Client: The target is the Cys-tRNA(Pro)/Cys-tRNA(Cys) deacylase YbaK: MKNNFSETPLLVFLRQQQIAHRLLLQDKPANTIEEAAKLRGIRPCQMVKCILLRDMDNQYALACVPGHLSVDPKKVRAHLGWKRMTCASSEHVWQITGYQTGTVTPLLLKTPLPVLFDPAIQNEQEITISSGHLMAGIAMSSRDLVTLVNPVFTVIHRNNPQ

The starting minibinder is: SFQEFYREFLELLEEKEGGPSLEDLEELLKKFPGIDKKVLQAFFRFWQEQQEEKKKKKKKKKKQ

A model of the two together, with the target as the first chain:
């Protein structure tokens, strides 16, 4: 059975760039990373979770970690030399990235901004990112993603759960 | 480039309440001759679906 959603801009981009990828369809929405991984038939550590952070001067950065880890905003601001950071609002997520909350991915960002990858993303040869649609993920090589994104690598995950 | 085309497409969407006209879209394609018309059609269709989802969310919120 095919899903009847329009091809997303990111899927069009990957096809145009001839980047090997697989579409991971799900038949219902997911509320958590664990649920999404289960529906897509992958492990949470293969997912690249992207969080838009904002500091007190309204500077934005995209912090990306494997799905089983959490972003530590203190490590992000320490690396950037920025002020206290919080998660951006849903409205700002759309305005800054061009994606809805829950579909943010580090490619085709509307606004240029720093993209930070936790090194743990490279622990998996194949990873997944959002397609830009809540019902679909994209599996691709971590190497290809890194080449396309050209991120800054720095440890930004929390040491402890929660 | 593809990323520049996409960024300008998004800016065009924000400039026009009610969405871009056919002429607006044709002008965009002229600025980026390496971009297939089918690519623009795919982008516009996706945007229209996102707008319909926003309307559904607003209707759910008002039912409270």
């Amino acid at each position: 059975m095919k899903n009847n959603f329009s091809e997303t801009p990111l899927l069009v981009f990957l096809r145009q760039q001839q980047i090997a990828h697989r579409l991971l369809l799900q038949d219902k929405p997911a509320n958590t990373i664990e649920e999404a991984a289960k529906l897509r038939g992958i492990r949470p550590c293969q997912m690249v979770k992207c969080i838009l952070l904002r500091d007190m001067d309204n500077q934005y950065a995209l912090a990306c970690v494997p799905g089983h880890l959490s972003v530590d905003p203190k490590k992000v601001r320490a690396h950037l030399g920025w002020k206290r950071m919080t998660c951006a609002s849903s409205e700002h997520v759309w305005q800054i990235t061009g994606y809805q909350t829950g579909t943010v991915t580090p490619l085709l960002l509307k606004t240029p901004l720093p993209v930070l990858f936790d090194p743990a993303i490279q622990n998996e040869q194949e990873i997944t990112i959002s397609s830009g649609h809540l019902m679909a993920g994209i599996a691709m090589s971590s190497r290809d993603l890194v080449t396309l994104v050209n991120p800054v690598f720095t440890v930004i995950h929390r040491n402890n759960p929660q | 480039s593809f990323q520049e085309f996409y960024r300008e497409f998004l800016e065009l969407l924000e400039e026009k309440e009610g969405g871009p006209s056919l002429e607006d879209l044709e002008e965009l394609l002229k600025k980026f001759p390496g971009i297939d018309k089918k690519v623009l059609q795919a982008f516009f269709r996706f945007w229209q679906e996102q707008q319909e989802e926003k309307k559904k969310k607003k209707k759910k919120k008002k039912k409270q």

Where does it sit?

Consultant: Binder helices 1 and 3 cover the target's helical P9, V12, F13 and Q16, along with loop residues S6, T8, L108 and K110. Nothing here has been made or assayed, so structures and outcomes alike are predictions.

Client: What do L10I and E14A do to the binder?

Consultant: Predicted affinity is lower. In helix 1, L10 rests against target K110 and E14 forms a salt bridge with it. Alanine cannot pair with that charge, but the variant's placement is uncertain, so the explanation is tentative.

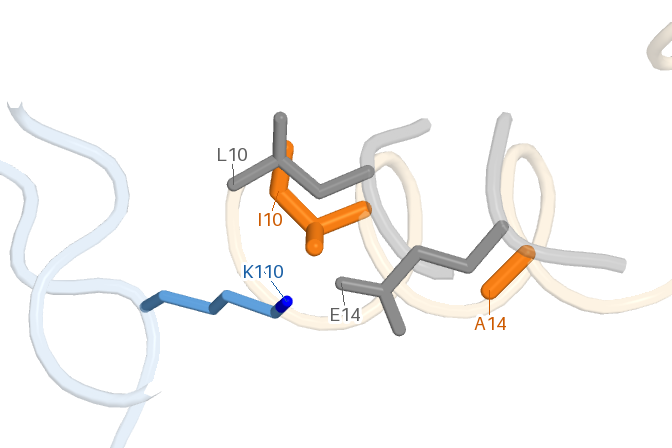
L10I and E14A beside target K110, with old side chains gray, new ones orange and target residues blue. The close-ups each come from a single predicted structure, whose polar contacts are dashed; the text counts only contacts that most of the models share.

Client: And F2I, F46M and Q50M?

Consultant: They are expected to hurt badly. F2 covers target V12, F13, Q16 and L108, while in helix 3 F46 covers target T8 and P9 and Q50 grazes target Q100. Losing two rings may cost packing, though no reliable pose emerges.

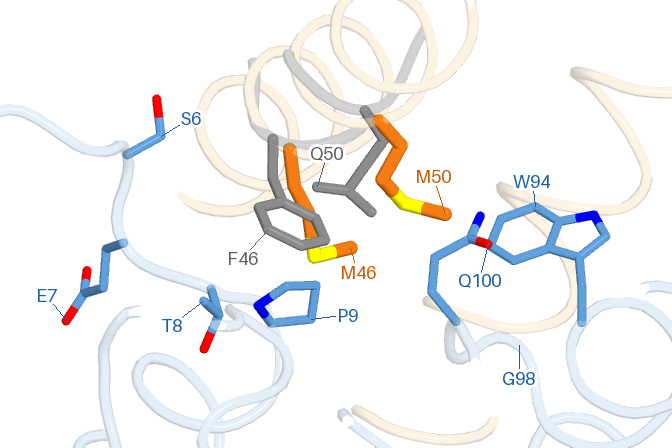
F46M and Q50M overlaid on the earlier pose, near target T8, P9 and Q100.

Client: What about F2V with Q3W?

Consultant: Predicted affinity is much lower, and the pose is doubtful. Valine may be too short for F2's hydrophobic patch, or tryptophan too bulky where Q3 meets target L108.

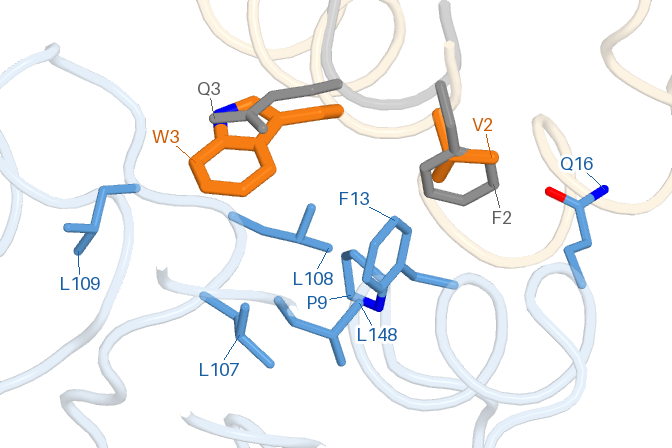
F2V and Q3W near target F13, Q16 and L108.

Client: F2Y, Y6L and E14D?

Consultant: Expect them to hurt considerably. They add a hydroxyl at that patch, remove Y6's ring from target P9 and L108, and shorten the acid reaching target K110. Without a dependable pose, any could be responsible.

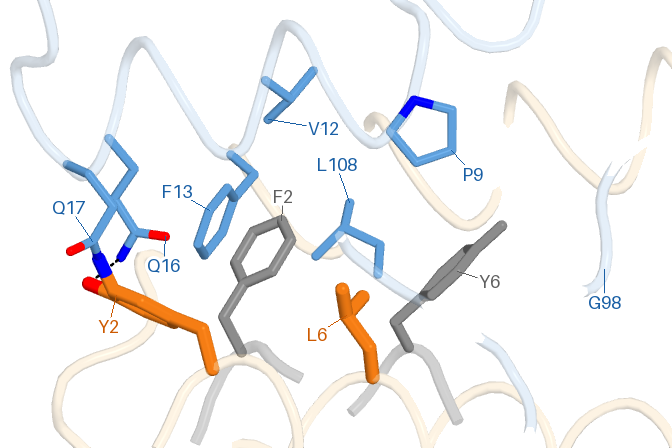
F2Y and Y6L near target P9, V12, F13 and L108.

Client: How about F46Y and K54Y?

Consultant: Predicted affinity is higher, making this the incumbent. Y46 keeps the packing on target T8 and P9 and adds a hydrogen bond to the backbone of target G132. Farther along helix 3, K54 only brushes target W94 and Q100, whereas Y54 lies against target E91 and W94. Both tyrosines plausibly contribute. The pose shifts, with binder Q50 engaging target W94 and Q100 and binder E49 losing contacts with target S6.

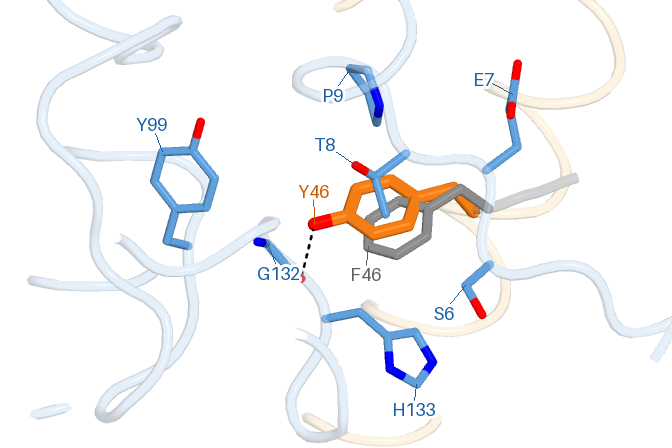
F46Y near target T8, P9 and G132.

Client: What happens with E14A, A42G and F43N?

Consultant: Predicted affinity falls steeply, with no trustworthy pose. The salt bridge is removed, glycine may loosen helix 3 where A42 meets target E7, and polar asparagine seems a poor substitute for F43 against target P9 and V12.

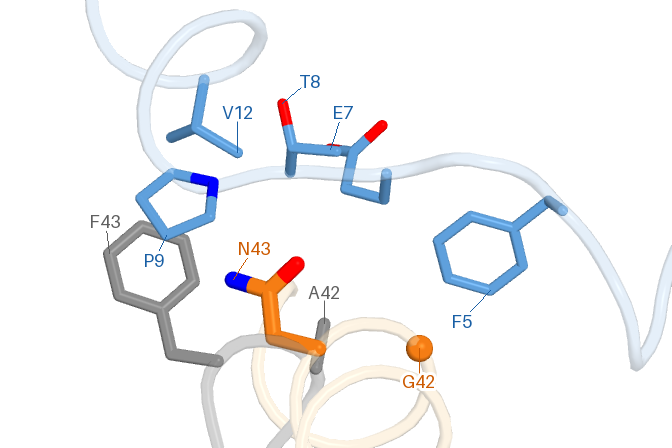
F43N and A42G overlaid on the earlier pose, near target E7, P9 and V12.

Client: Y6A, E14W and Y46V?

Consultant: These are expected to hurt greatly. Both rings on target P9 go, along with the groups that bond to target K110 and G132. The pose is too uncertain to apportion the loss.

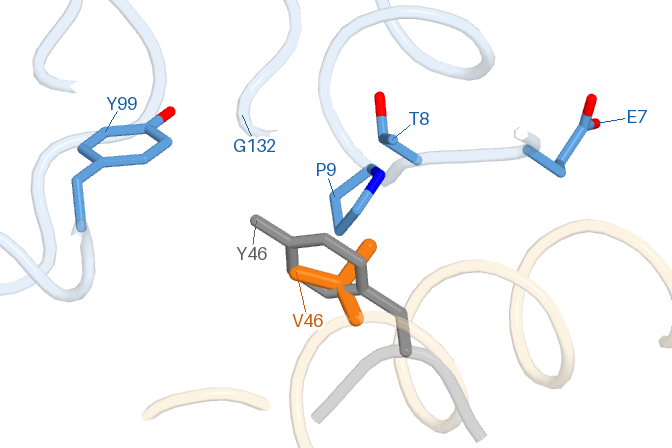
Y46V overlaid on the earlier pose, near target T8, P9 and G132.

Client: And V39M with K57S?

Consultant: Predicted affinity is about the same, so the incumbent stays. In helix 3, methionine meets target V12 as valine does, and serine gives up only a glancing touch on target Q100 and T101.

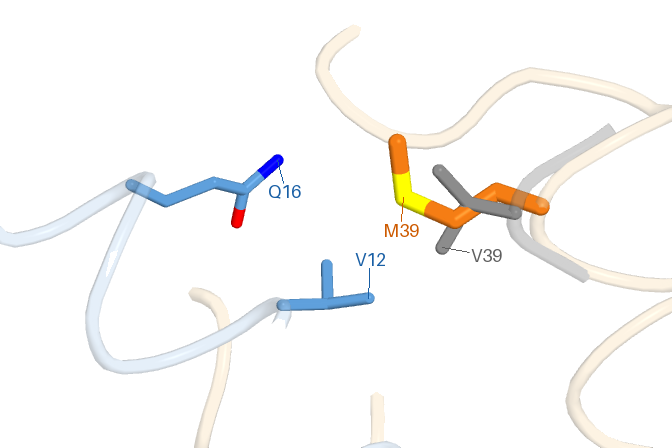
V39M near target V12 and Q16.

Client: What do K30A and A42I do?

Consultant: They are expected to help, and both carry forward. Isoleucine keeps alanine's contact with target E7 and also reaches hydrophobic target V12, which binder F43 relinquishes. Binder E49 regains a hydrogen bond to target S6. Position 30, in helix 2, makes no lasting contact either way, so I42 is the likelier contributor, though it is not isolated.

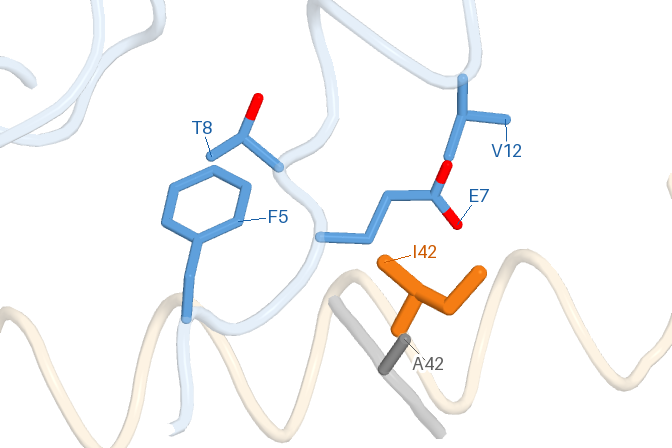
A42I near target E7 and V12.

Client: F43I and Y46L?

Consultant: Predicted affinity is far lower. I43 keeps target P9 and adds V12, but L46, although touching target E7, T8 and P9, loses target H133 and the bond to G132. Binder V39 and I42 lose their packing too. Hydrophobic contact alone apparently does not replace these rings.

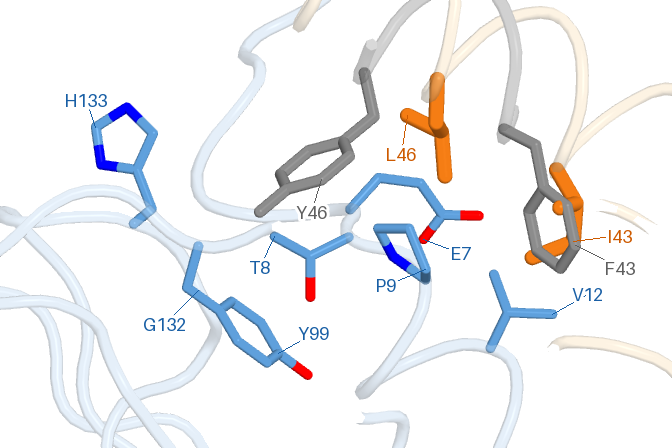
Y46L and F43I near target P9, V12, G132 and H133.

Client: What about F2L, F44Y and Q51Y?

Consultant: Predicted affinity is higher, and this becomes the incumbent. L2 keeps target V12, F13 and Q16 but leaves L108, which binder Q3 now touches, so position 2 evidently needs no ring. Y51 meets target W94 as glutamine does, perhaps offering a broader surface, while position 44 stays off the target. Binder F43 regains target V12, and binder Y46 loses target H133. No single change can take the credit.

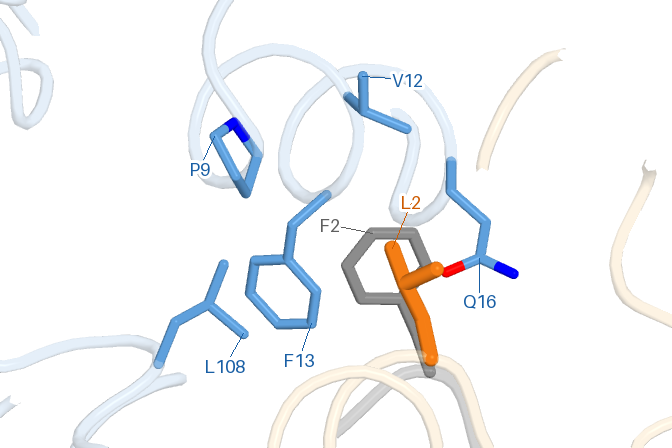
F2L near target V12, F13, Q16 and L108.

Client: W47F with K58P?

Consultant: That pair is expected to hurt. W47 packs against target W94, which the smaller phenylalanine only skims. Proline loses K58's faint touch on target E91 and may disturb helix 3. Binder R7 also lets go of target L109 and P112.

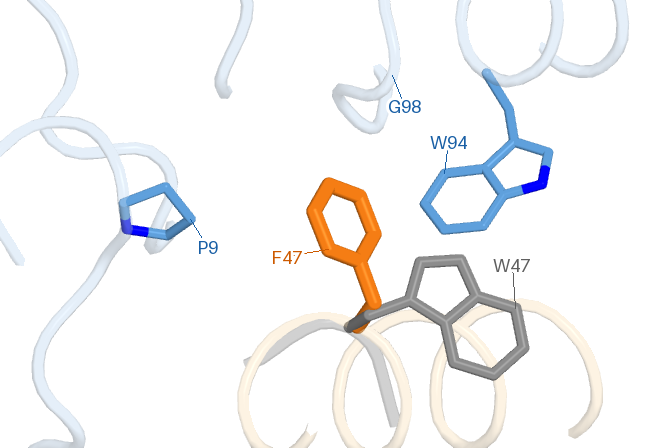
W47F near target P9, W94 and G98.

Client: And Q3L with W47Y?

Consultant: Predicted affinity hardly moves, and neither is adopted. L3 keeps target L108 but loses F13, while Y47 preserves the packing on target W94. Binder R7 gains a bond to target K110's backbone, perhaps offsetting binder Y54's lost contacts with target Q100.

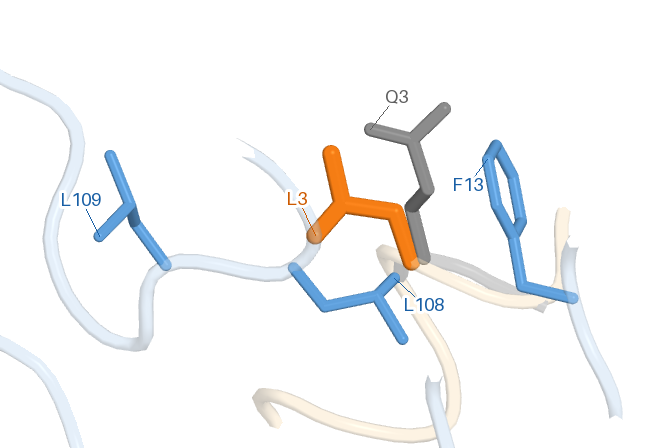
Q3L near target F13, L108 and L109.

Client: How do E14S and E53I fare?

Consultant: Predicted affinity drops sharply. Serine loses the salt bridge to target K110, and isoleucine cannot make the hydrogen bond from E53, in helix 3, to target Q100. The pose shifts and binder R7, Q50 and Y54 lose contacts, suggesting that one or both acids hold the helices in place.

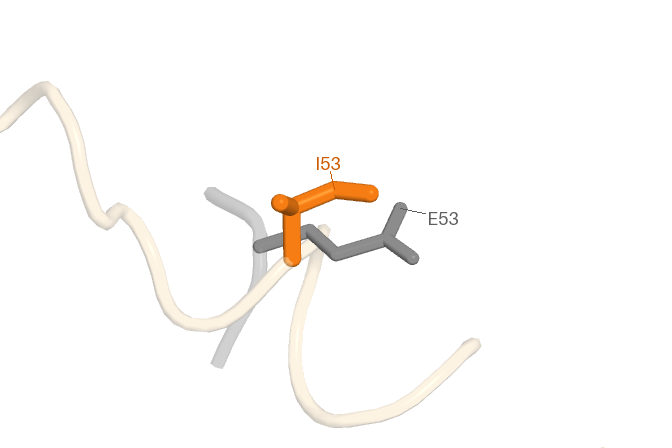
E53I, with the old binder overlaid on the new pose and no target residue close enough to draw.

Client: W47Y, K58M and K63N?

Consultant: They are expected to make little difference, so the incumbent stands. Tyrosine again maintains contact with target W94. M58 settles against target E91, which lysine only grazes, but binder K61 loses its bond to target S90. Position 63 has no stable contact either way.

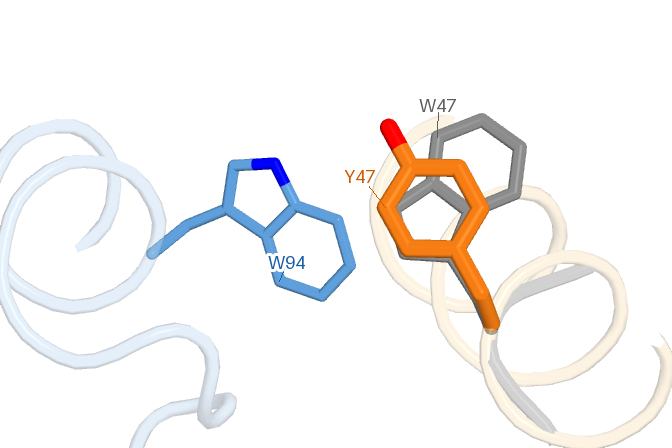
W47Y beside target W94.

Client: And Q3L with E4A?

Consultant: Predicted affinity is essentially unchanged. L3 again keeps target L108 and drops F13, and neither residue at position 4 engages the target. New hydrogen bonds from binder R7 and K57 bring no evident gain.

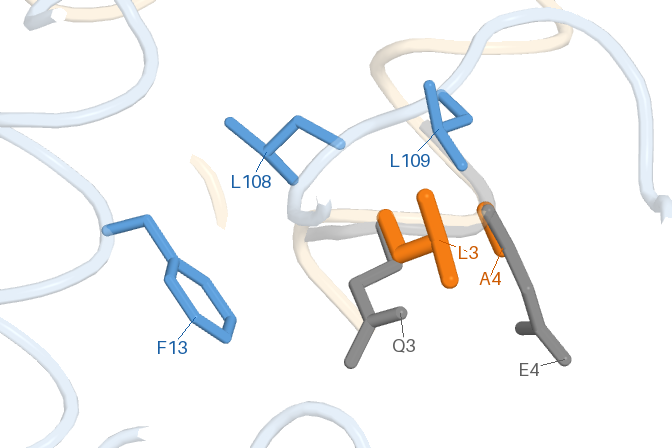
Q3L and E4A near target F13, L108 and L109.

Client: Which design comes out best overall?

Consultant: The incumbent carrying F2L, K30A, A42I, F44Y, F46Y, Q51Y and K54Y. Its predicted affinity is far higher than at the start, and its interface is modelled with confidence: SLQEFYREFLELLEEKEGGPSLEDLEELLAKFPGIDKKVLQIFYRYWQEQYEEYKKKKKKKKKQ

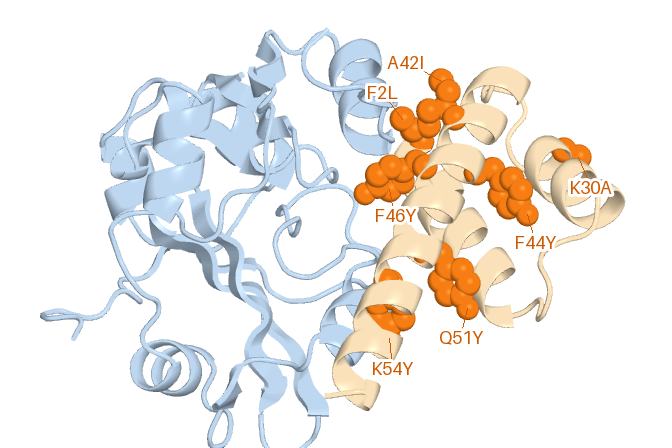
The final complex, with the target pale blue, the binder pale orange and side chains that differ from the start as orange spheres.

Client: So what does this target want from a binder?

Consultant: The predictions favor hydrophobic cover for target P9, V12 and F13, supplied by binder L2, Y6, V39, I42 and F43. They favor tyrosine at binder position 46, packing on target T8 and P9 while bonding to the backbone of G132. Around target W94 they favor aromatics: tryptophan or tyrosine at binder position 47, and tyrosines at 51 and 54. Polar anchors complete the interface, with binder E14 paired to target K110, Q50 and E53 bonded to target Q100, and R7 to the backbone of target L109.

They disfavor replacing binder E14, stripping the rings from positions 6, 43 or 46, and putting glycine or proline into helix 3. Each warning rests on combined changes, so individual costs remain uncertain.